# Designing a helical minibinder against a cupin domain-containing protein

The target was a cupin domain-containing protein, and the sequence below may be only one domain of it. Cupins are built around a small barrel of β-strands.

Target sequence: MHITRLADAKPFDPPGHRGVGPVRLQGGETAPTEGITVALSHYLPGGQAEMAPQPAETVYVVVAGELVVISEGTEETLRLYDSAHFTAGTLRQVTNRTQLPASILVIRPTGG

The site combined a stretch near the target's N-terminus (L6 to P14), strand residues V20 to V23, the segment H42 to P45, and a patch formed by A64, G65 and Q99 to S103. Much of it was nonpolar: L6, P11, F12, V23, L44, L100 and P101 offered greasy surface. Charge was sparse, with D8 and D13 negative and K10 positive, while H42 and Q99 offered polar groups.

The binder was a minibinder of 71 residues, with two helices joined by a loop.

Starting binder sequence: MLTKKEREIQRLEEIIKATIDQIQDFSIILYNFIKNGHAGDKKIVNKQTRLIETLTDNLEYYQRKLKKAKQ

Modelled complex:
């Protein structure tokens, strides 16, 4: 069993994200995993991930606030505990259109 | 049963609390990133600082709105 405390989670900076503060919970250098990575991404009000392909099969789970996801010609608002699945290469854009911070867990395979 | 004024005050207080909590989280994460020997990663340090700065600007704005709403 390996525990990553949120306070010790390592921030990183993916391209095409503005007003978004992601941290690595599992699957980084300090918490290596065999098959699964987990990030927690905080979206400030107006924060956005630009339209871009998912680097691997991806699941989002909303854990605070709400986020708008645009993918495959569809726009969806995801709220607390709503989840979305994406195949690798699927284009998506994510936006926090509210005045409250929002957060998602981002779950991917290692190495992708 | 809340009035329009009371609903606005309640919403602004919620935004302020959530903003303060997020500032705390990013501040702790930045502190530990630096403490763990990553102060030289200026891209990440600068990004974390700007996220905190954006949140403090938001906080000041909503605190002013709350003061006006209570008048």
């Amino acid at each position: 069993m390996h525990i990553t405390r949120l306070a010790d989670a390592k921030p990183f900076d993916p391209p095409g994200h503005r007003g978004v503060g992601p941290v690595r919970l599992q699957g980084g250098e300090t918490a290596p995993t065999e098959g699964i990575t987990v990030a927690l991404s905080h979206y400030l009000p107006g924060g956005q991930a630009e339209m871009a392909p998912q680097p691997a099969e991806t699941v989002y789970v909303v854990v605070a606030g709400e986020l708008v996801v645009i993918s495959e010609g569809t726009e969806e608002t995801l709220r607390l505990y709503d989840s979305a699945h994406f195949t690798a290469g699927t284009l998506r854009q994510v936006t926090n259109r509210t005045q409250l911070p929002a957060s998602i867990l981002v779950i991917r395979p290692t190495g992708g | 049963m809340l009035t329009k004024k009371e609903r606005e005050i309640q919403r602004l207080e919620e935004i302020i609390k959530a903003t303060i909590d997020q500032i705390q989280d990013f501040s702790i994460i930045l502190y530990n990133f630096i403490k763990n020997g990553h102060a030289g990663d200026k891209k990440i340090v600068n990004k974390q600082t700007r996220l905190i700065e954006t949140l403090t600007d938001n906080l000041e704005y909503y605190q002013r709105k709350l003061k006006k709403a209570k008048q």

In the starting model, helix 1 laid I15, F26, I29 and F33 across the nonpolar surface, while R11 hydrogen-bonded to Q99 and N32 to the backbone of A7. Helix 2 placed K43 and K47 at D13, I44 and Q48 at P11, and L51, T54 and L55 near L44. Y62, further along, met Q99.

All structures and outcomes here were computed by a structure prediction model; none has been checked by experiment. Each variant was compared with the best design so far, and its mutations were kept only if it became the new best.

Variant 1. The mutations were F26→W/K43→R/N58→T. The triple variant was much less likely to bind, by the model, and was dropped. In helix 1, F26 had rested on G21, H42 and L44; W26 reached V23 but lost L44. In helix 2, R43 kept the salt bridge to D13, and T58 lost a marginal contact with P45. The larger ring may have suited the space around L44 poorly, but the three mutations were not separated.

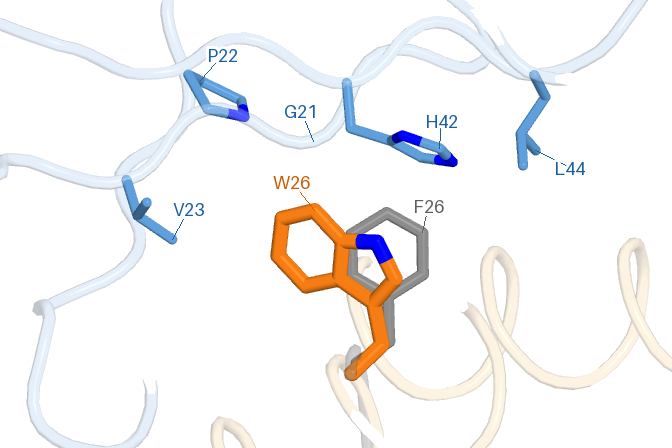
Close-up of F26→W, with the old side chain in gray, the new one in orange and target residues G21, P22, V23, H42 and L44 in blue. Throughout, dashed lines are the polar contacts of just the one model drawn; some don't hold up in repeat predictions, and the text doesn't count them.

Variant 2. K47→V was made alone in helix 2, and it was predicted to be very harmful, so K47 stayed. The lysine had formed a salt bridge with D13 and a hydrogen bond to the backbone of V20. V47 still touched D13 but could make neither interaction. The likely reason is the lost positive charge beside an acidic residue.

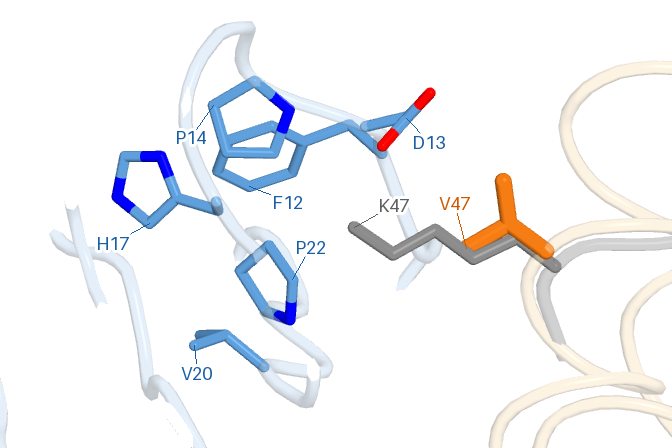
Close-up of K47→V near target residues F12, D13, H17 and V20.

Variant 3. Two leucines of helix 2 changed together: L51→A/L55→F. This was a far poorer predicted binder, and the best design so far was unchanged. L51 had covered G19, V20 and L44, and L55 had also sat against L44. The model no longer placed the binder reliably, so the new contacts cannot be read. Alanine's small side chain would cover less nonpolar surface, though F55 may have contributed too.

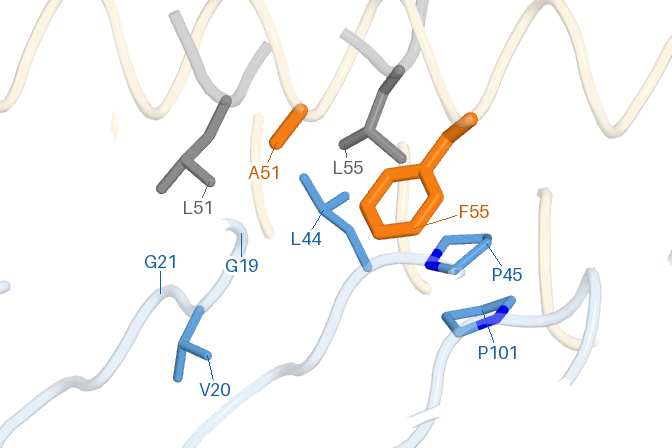
Close-up of L51→A and L55→F near target residues G19, V20, L44 and P45.

Variant 4. Helix 2 carried Q48→E/L55→V. By the model, the pair was much less likely to bind, and neither mutation was kept. E48 still touched P11 and V55 still touched L44. K47 gained a hydrogen bond to the backbone of F12, while Q22 lost its contact with H42. These modest shifts do not explain so large a drop.

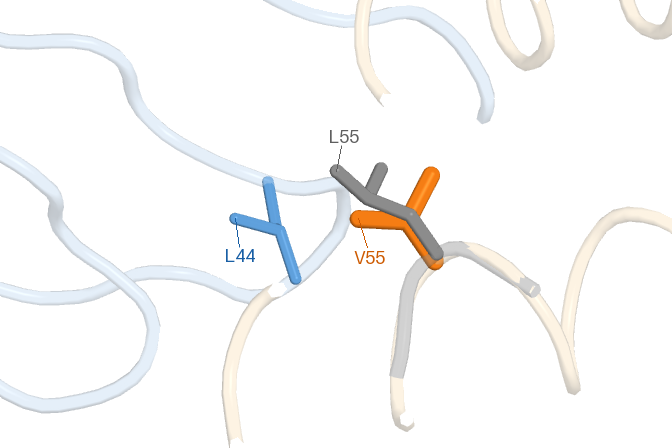
Close-up of L55→V beside target residue L44.

Variant 5. The mutations were N32→L in helix 1 and H38→E in the loop. Together they were predicted to be strongly harmful, and both were discarded. L32 stayed against A7 but lost N32's hydrogen bond to that residue's backbone. E38 gained a salt bridge with K10, where H38 had made only slight contact. The new charge pair evidently did not rescue the variant; the lost polar contact may have mattered, but the cause was not isolated.

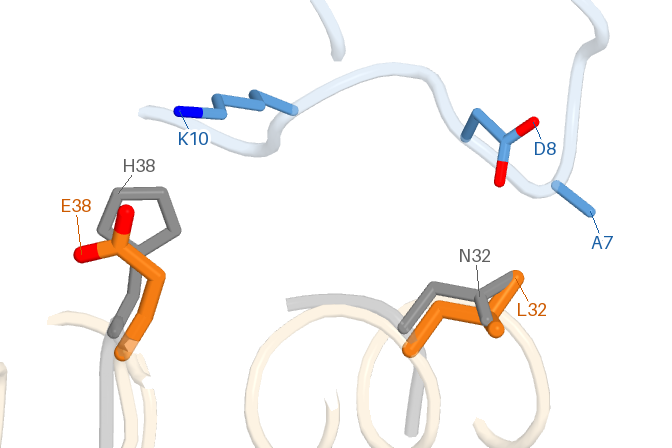
Close-up of N32→L and H38→E near target residues A7, D8 and K10.

Variant 6. Y62→H was a single mutation late in helix 2. It gave a better predicted binder and became the best design so far. Y62 had hydrogen-bonded to Q99 and lain against it, whereas H62 made only slight contact. Elsewhere, Q22 gained a hydrogen bond to the backbone of A102, and D25 gained one to H42. The tyrosine's contact with Q99 was apparently not needed, and the new polar contacts in helix 1 may have more than made up for it.

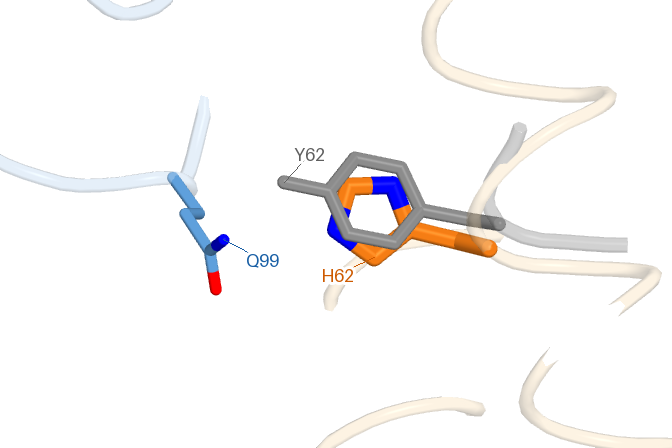
Close-up of Y62→H beside target residue Q99.

Variant 7. Starting now from the design with H62, the mutations were R11→M/A18→S/K47→L. The result was much less likely to bind, by the model, so all three were set aside. M11 lost the hydrogen bond to Q99, although H62 gained one there. S18 still touched P101. L47 touched D13 but lost the salt bridge and the bond to the backbone of V20. Loss of charge at position 47 again offers a plausible reason, as with K47→V, though here it was not tested alone.

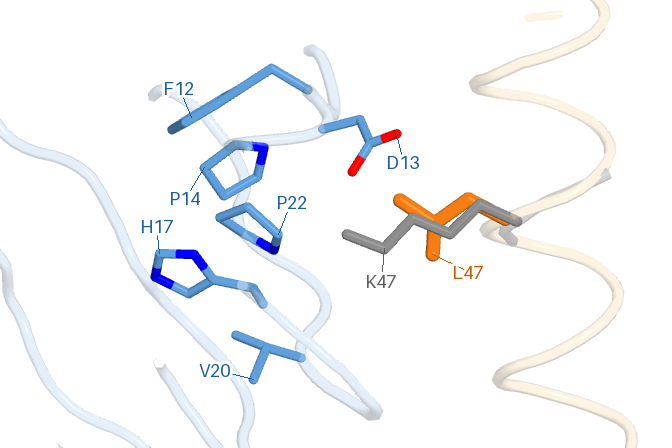
Close-up of K47→L near target residues F12, D13, H17 and V20.

Variant 8. The mutations were T19→I/F26→W/L51→I. This combination was a far poorer predicted binder and went no further. I19 gained contact with P101, and W26 reached V23 while losing L44. I51 kept L44 but lost G19 and V20. Q22 and N32 gained hydrogen bonds to H42 and D8, but R11 lost its bond to Q99 and E14 its contact with L100. One reading is that reshaping the nonpolar side chains around L44 cost more than the new contacts returned.

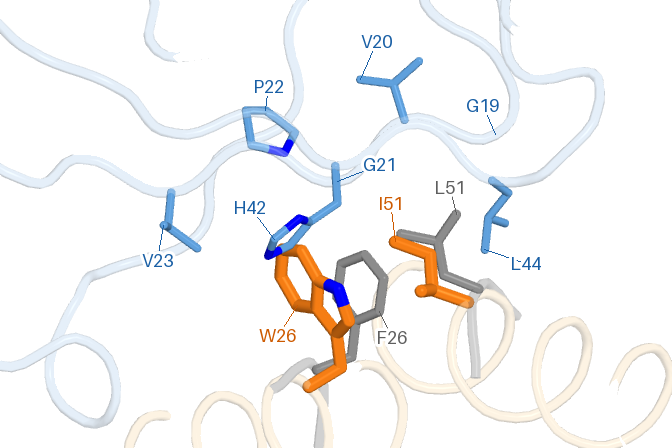
Close-up of F26→W and L51→I near target residues G19, V20, V23, H42 and L44.

Variant 9. A18→G, in helix 1, was predicted to be roughly harmless: the variant scored no clear gain, and A18 was retained. The alanine had rested on P101, while G18 had only slight contact with L100 and P101. D25 gained contact with L6. Alanine's side chain is tiny, so little may have been lost by removing it.

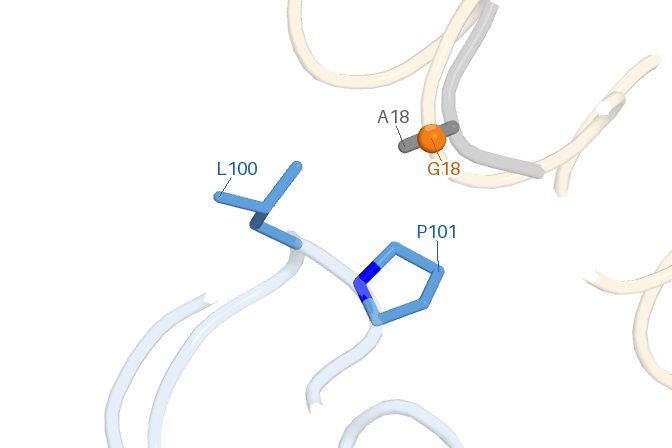
Close-up of A18→G near target residues L100 and P101.

Variant 10. The mutations were A18→L/I29→V in helix 1 and Q48→V in helix 2. The trio was less likely to bind, by the model, and was not carried forward. L18 added L100 to the contact with P101, V29 kept P11 and V23, and V48 kept P11. D25 also gained L6. Nothing in these contacts accounts for the decline, and no single mutation can be blamed.

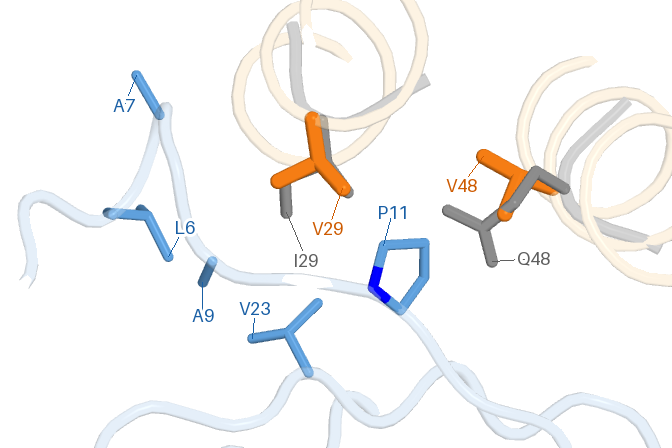
Close-up of I29→V and Q48→V near target residues L6, A7, P11 and V23.

Variant 11. N32→T and L51→W were combined, one on each helix. The pair was predicted to be very harmful, leaving the best design so far in place. N32 had bonded to the backbone of A7, and L51 had covered G19, V20 and L44. The binder's placement was too uncertain to show what replaced them. A bulky tryptophan may not have fitted where leucine had, but N32→T could equally have contributed.

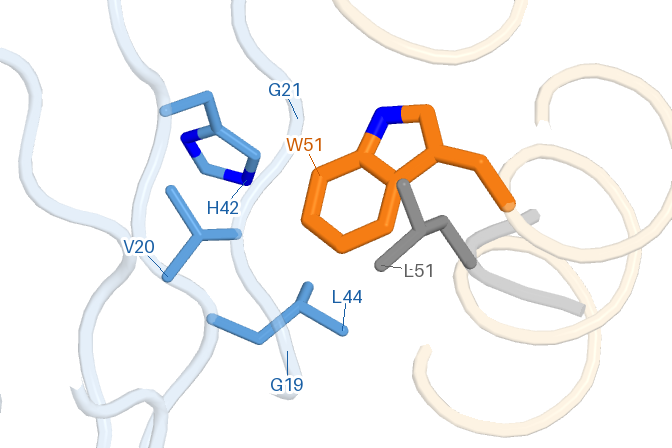
Close-up of L51→W near target residues G19, V20, G21, H42 and L44.

Variant 12. The mutations were E14→K/Y31→K in helix 1 and Q48→F in helix 2. This was a better predicted binder, and all three were carried forward. K14 kept E14's contact with L100, and position 31 had no steady target contact before or after. Q48 had touched only P11, whereas F48 covered P11, G21 and P22. D25 gained L6, and N32 gained a hydrogen bond to D8. Phenylalanine's larger nonpolar surface probably suited this proline-rich patch, though the lysines may also have helped.

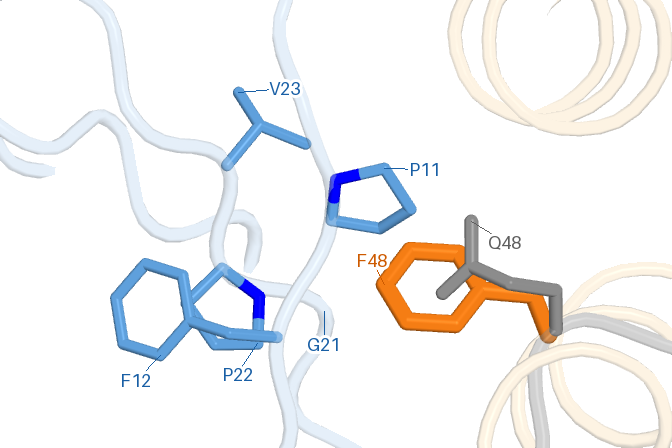
Close-up of Q48→F near target residues P11, G21, P22 and V23.

Variant 13. Three helix 1 mutations were made on the new best design: R11→I/Q22→R/F26→M. Together they were about neutral in the prediction, and the existing residues stayed. I11 lost the bond to Q99. R22 kept H42 and P101 but exchanged its bond to the backbone of A102 for one to S103. M26 kept H42 but not G21 or L44. Methionine is nonpolar too, which may have softened the loss, but offsetting effects among the three cannot be excluded.

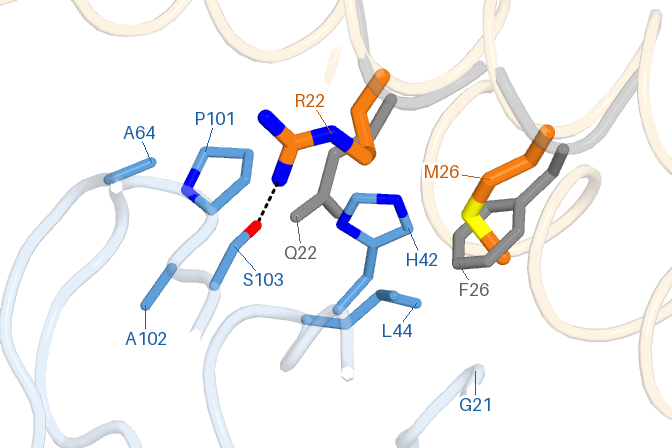
Close-up of Q22→R and F26→M near target residues G21, H42, L44, P101, A102 and S103.

Variant 14. K47→M was tested alone. The variant was less likely to bind, by the model, so K47 remained. M47 still touched D13 but lost the salt bridge and the hydrogen bond to the backbone of V20. Contacts of I15 with Q99, D25 with L6 and F48 with P22 also disappeared. Methionine has length but no charge, so charge seems to matter here beyond mere reach.

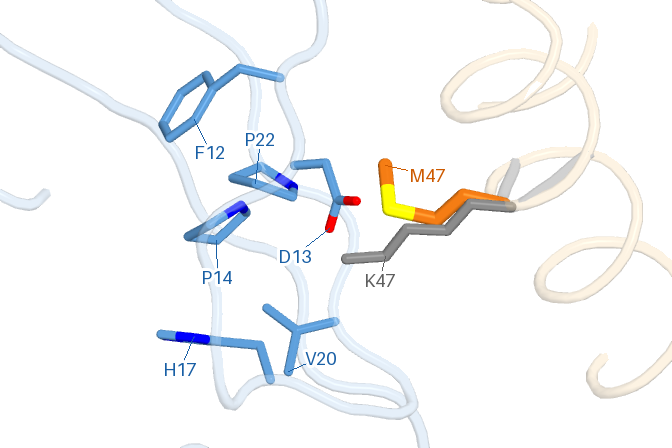
Close-up of K47→M near target residues F12, D13, H17 and V20.

Variant 15. K43→R, also alone in helix 2, was predicted to be harmless but not helpful, and K43 was kept. The lysine had lain against D13; the arginine formed a salt bridge with it. Both side chains are positively charged, which probably explains why either served beside this aspartate.

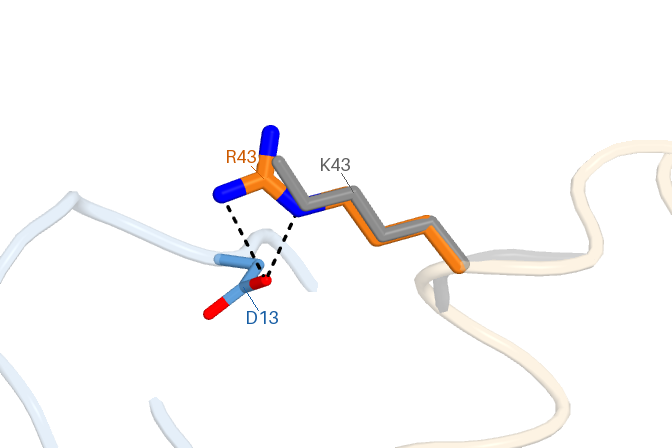
Close-up of K43→R beside target residue D13.

Variant 16. F33→W was made alone in helix 1. By the model, binding was about as likely as before, and F33 stayed. Both aromatic side chains lay against K10 and P11, so the similar chemistry probably explains the similar result. R11 lost its hydrogen bond to Q99 without any clear penalty.

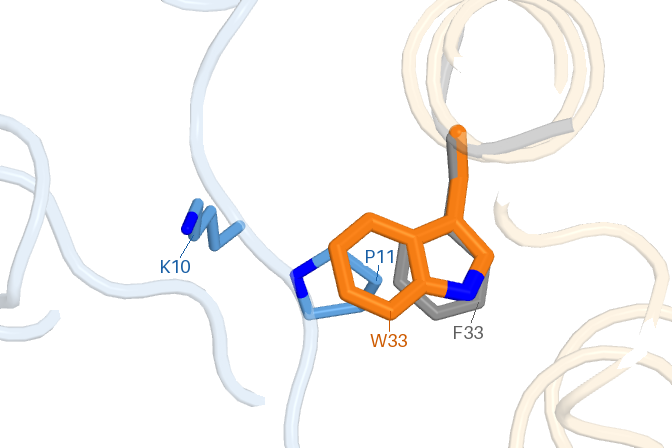
Close-up of F33→W near target residues K10 and P11.

Variant 17. H62→V revisited the end of helix 2, and the prediction barely moved; H62 was retained. The histidine had made only slight contact with Q99, and the valine made no steady contact. With so little at stake, this position appeared tolerant.

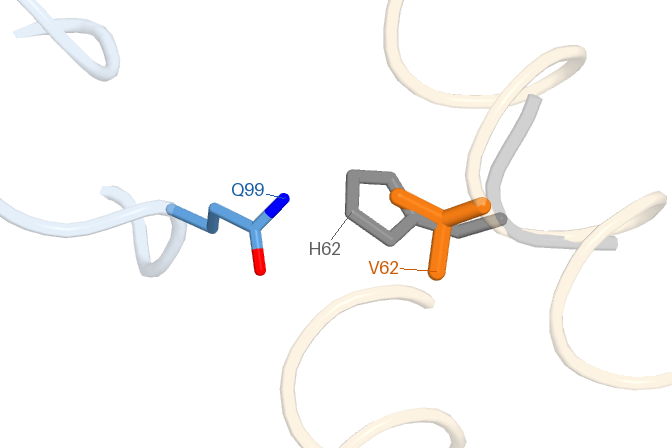
Close-up of H62→V beside target residue Q99.

Variant 18. The mutations were F26→T in helix 1 and I44→M in helix 2. The pair was a far poorer predicted binder and was rejected. T26 lost G21 and L44 and kept only slight contact with H42. M44 held on to P11, F12 and D13, while F48 lost P22. Replacing a large aromatic side chain with a small polar one is a likely cause, although I44→M was not tested separately.

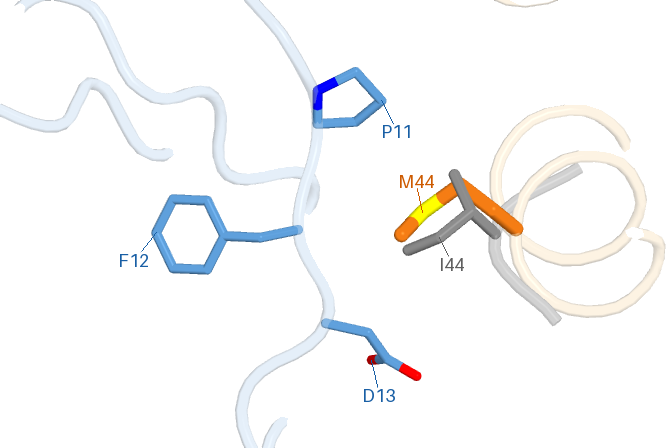
Close-up of I44→M near target residues P11, F12 and D13.

Variant 19. A18→M and N32→G were made together in helix 1. The double variant was a better predicted binder and replaced the best design so far. A18 had touched P101; M18 reached A64, L100 and P101. G32 gave up N32's bonds to D8 and the backbone of A7, but N36 gained a bond to D8. D25 gained contact with H42 and I28 with L6, while L51 lost V20. Added nonpolar reach at position 18 may have helped, but the effect of N32→G is unresolved.

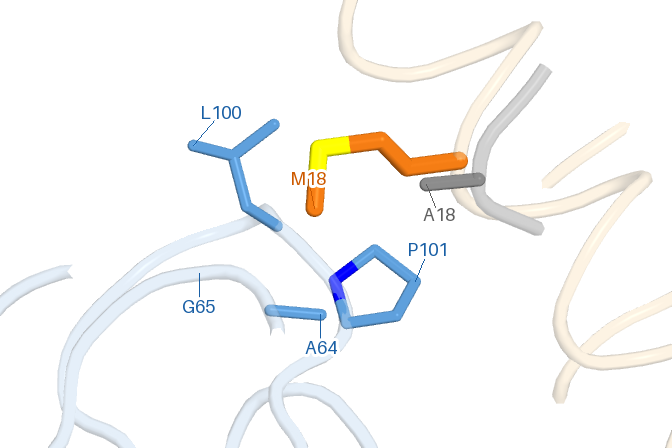
Close-up of A18→M near target residues A64, G65, L100 and P101.

This last variant was the overall best design, and it was much more likely to bind than the starting design, by the model. Its seven changes were E14→K, A18→M, Y31→K, N32→G, Q48→F and Y62→H, with position 31 again making no steady target contact.

Final binder sequence: MLTKKEREIQRLEKIIKMTIDQIQDFSIILKGFIKNGHAGDKKIVNKFTRLIETLTDNLEYHQRKLKKAKQ

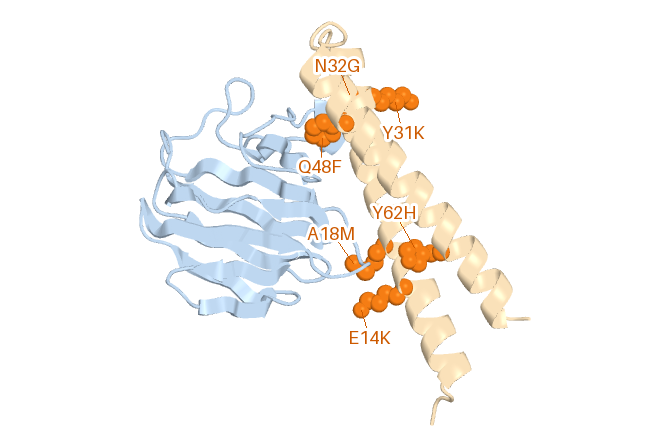
The whole final complex, with the target in pale blue, the binder in pale orange and the side chains that differ from the start as orange spheres.

What did this target want from a binder? The predictions most clearly favored a positive charge at position 47, beside D13. Valine and methionine each did worse there alone, and leucine did worse in a combination. Position 43 also faced D13, where lysine and arginine were about equal.

The nonpolar surface favored matching side chains. At position 48, phenylalanine covered P11, G21 and P22 in a better variant, while glutamate and valine appeared in poorer ones. At position 18, glycine matched alanine, and methionine reached the A64, L100 and P101 patch in a better variant. Size alone was no guarantee, since leucine at 18 was part of a poorer one. At position 33, either phenylalanine or tryptophan suited K10 and P11.

Around L44, the safest predicted choices were F26, L51 and L55. Tryptophan or threonine at 26, alanine, isoleucine or tryptophan at 51, and phenylalanine or valine at 55 all appeared in much poorer variants, but always with other mutations. Methionine at 26 was tolerated in one combination. I29 and I44 also sat on nonpolar surface, and their replacements were never tested alone.

Not every polar contact mattered equally. The bond from R11 to Q99 could disappear without a clear predicted loss, and position 62 accepted histidine or valine. Position 32 remains uncertain: leucine and threonine came in much poorer combinations, glycine in a better one. The predictions therefore favor keeping lysine at 47 and a positive charge at 43, preserving the nonpolar side chains around L44, and extending nonpolar cover over P11, P22, L100 and P101. They advise against removing charge beside D13, or assuming that any added contact will help.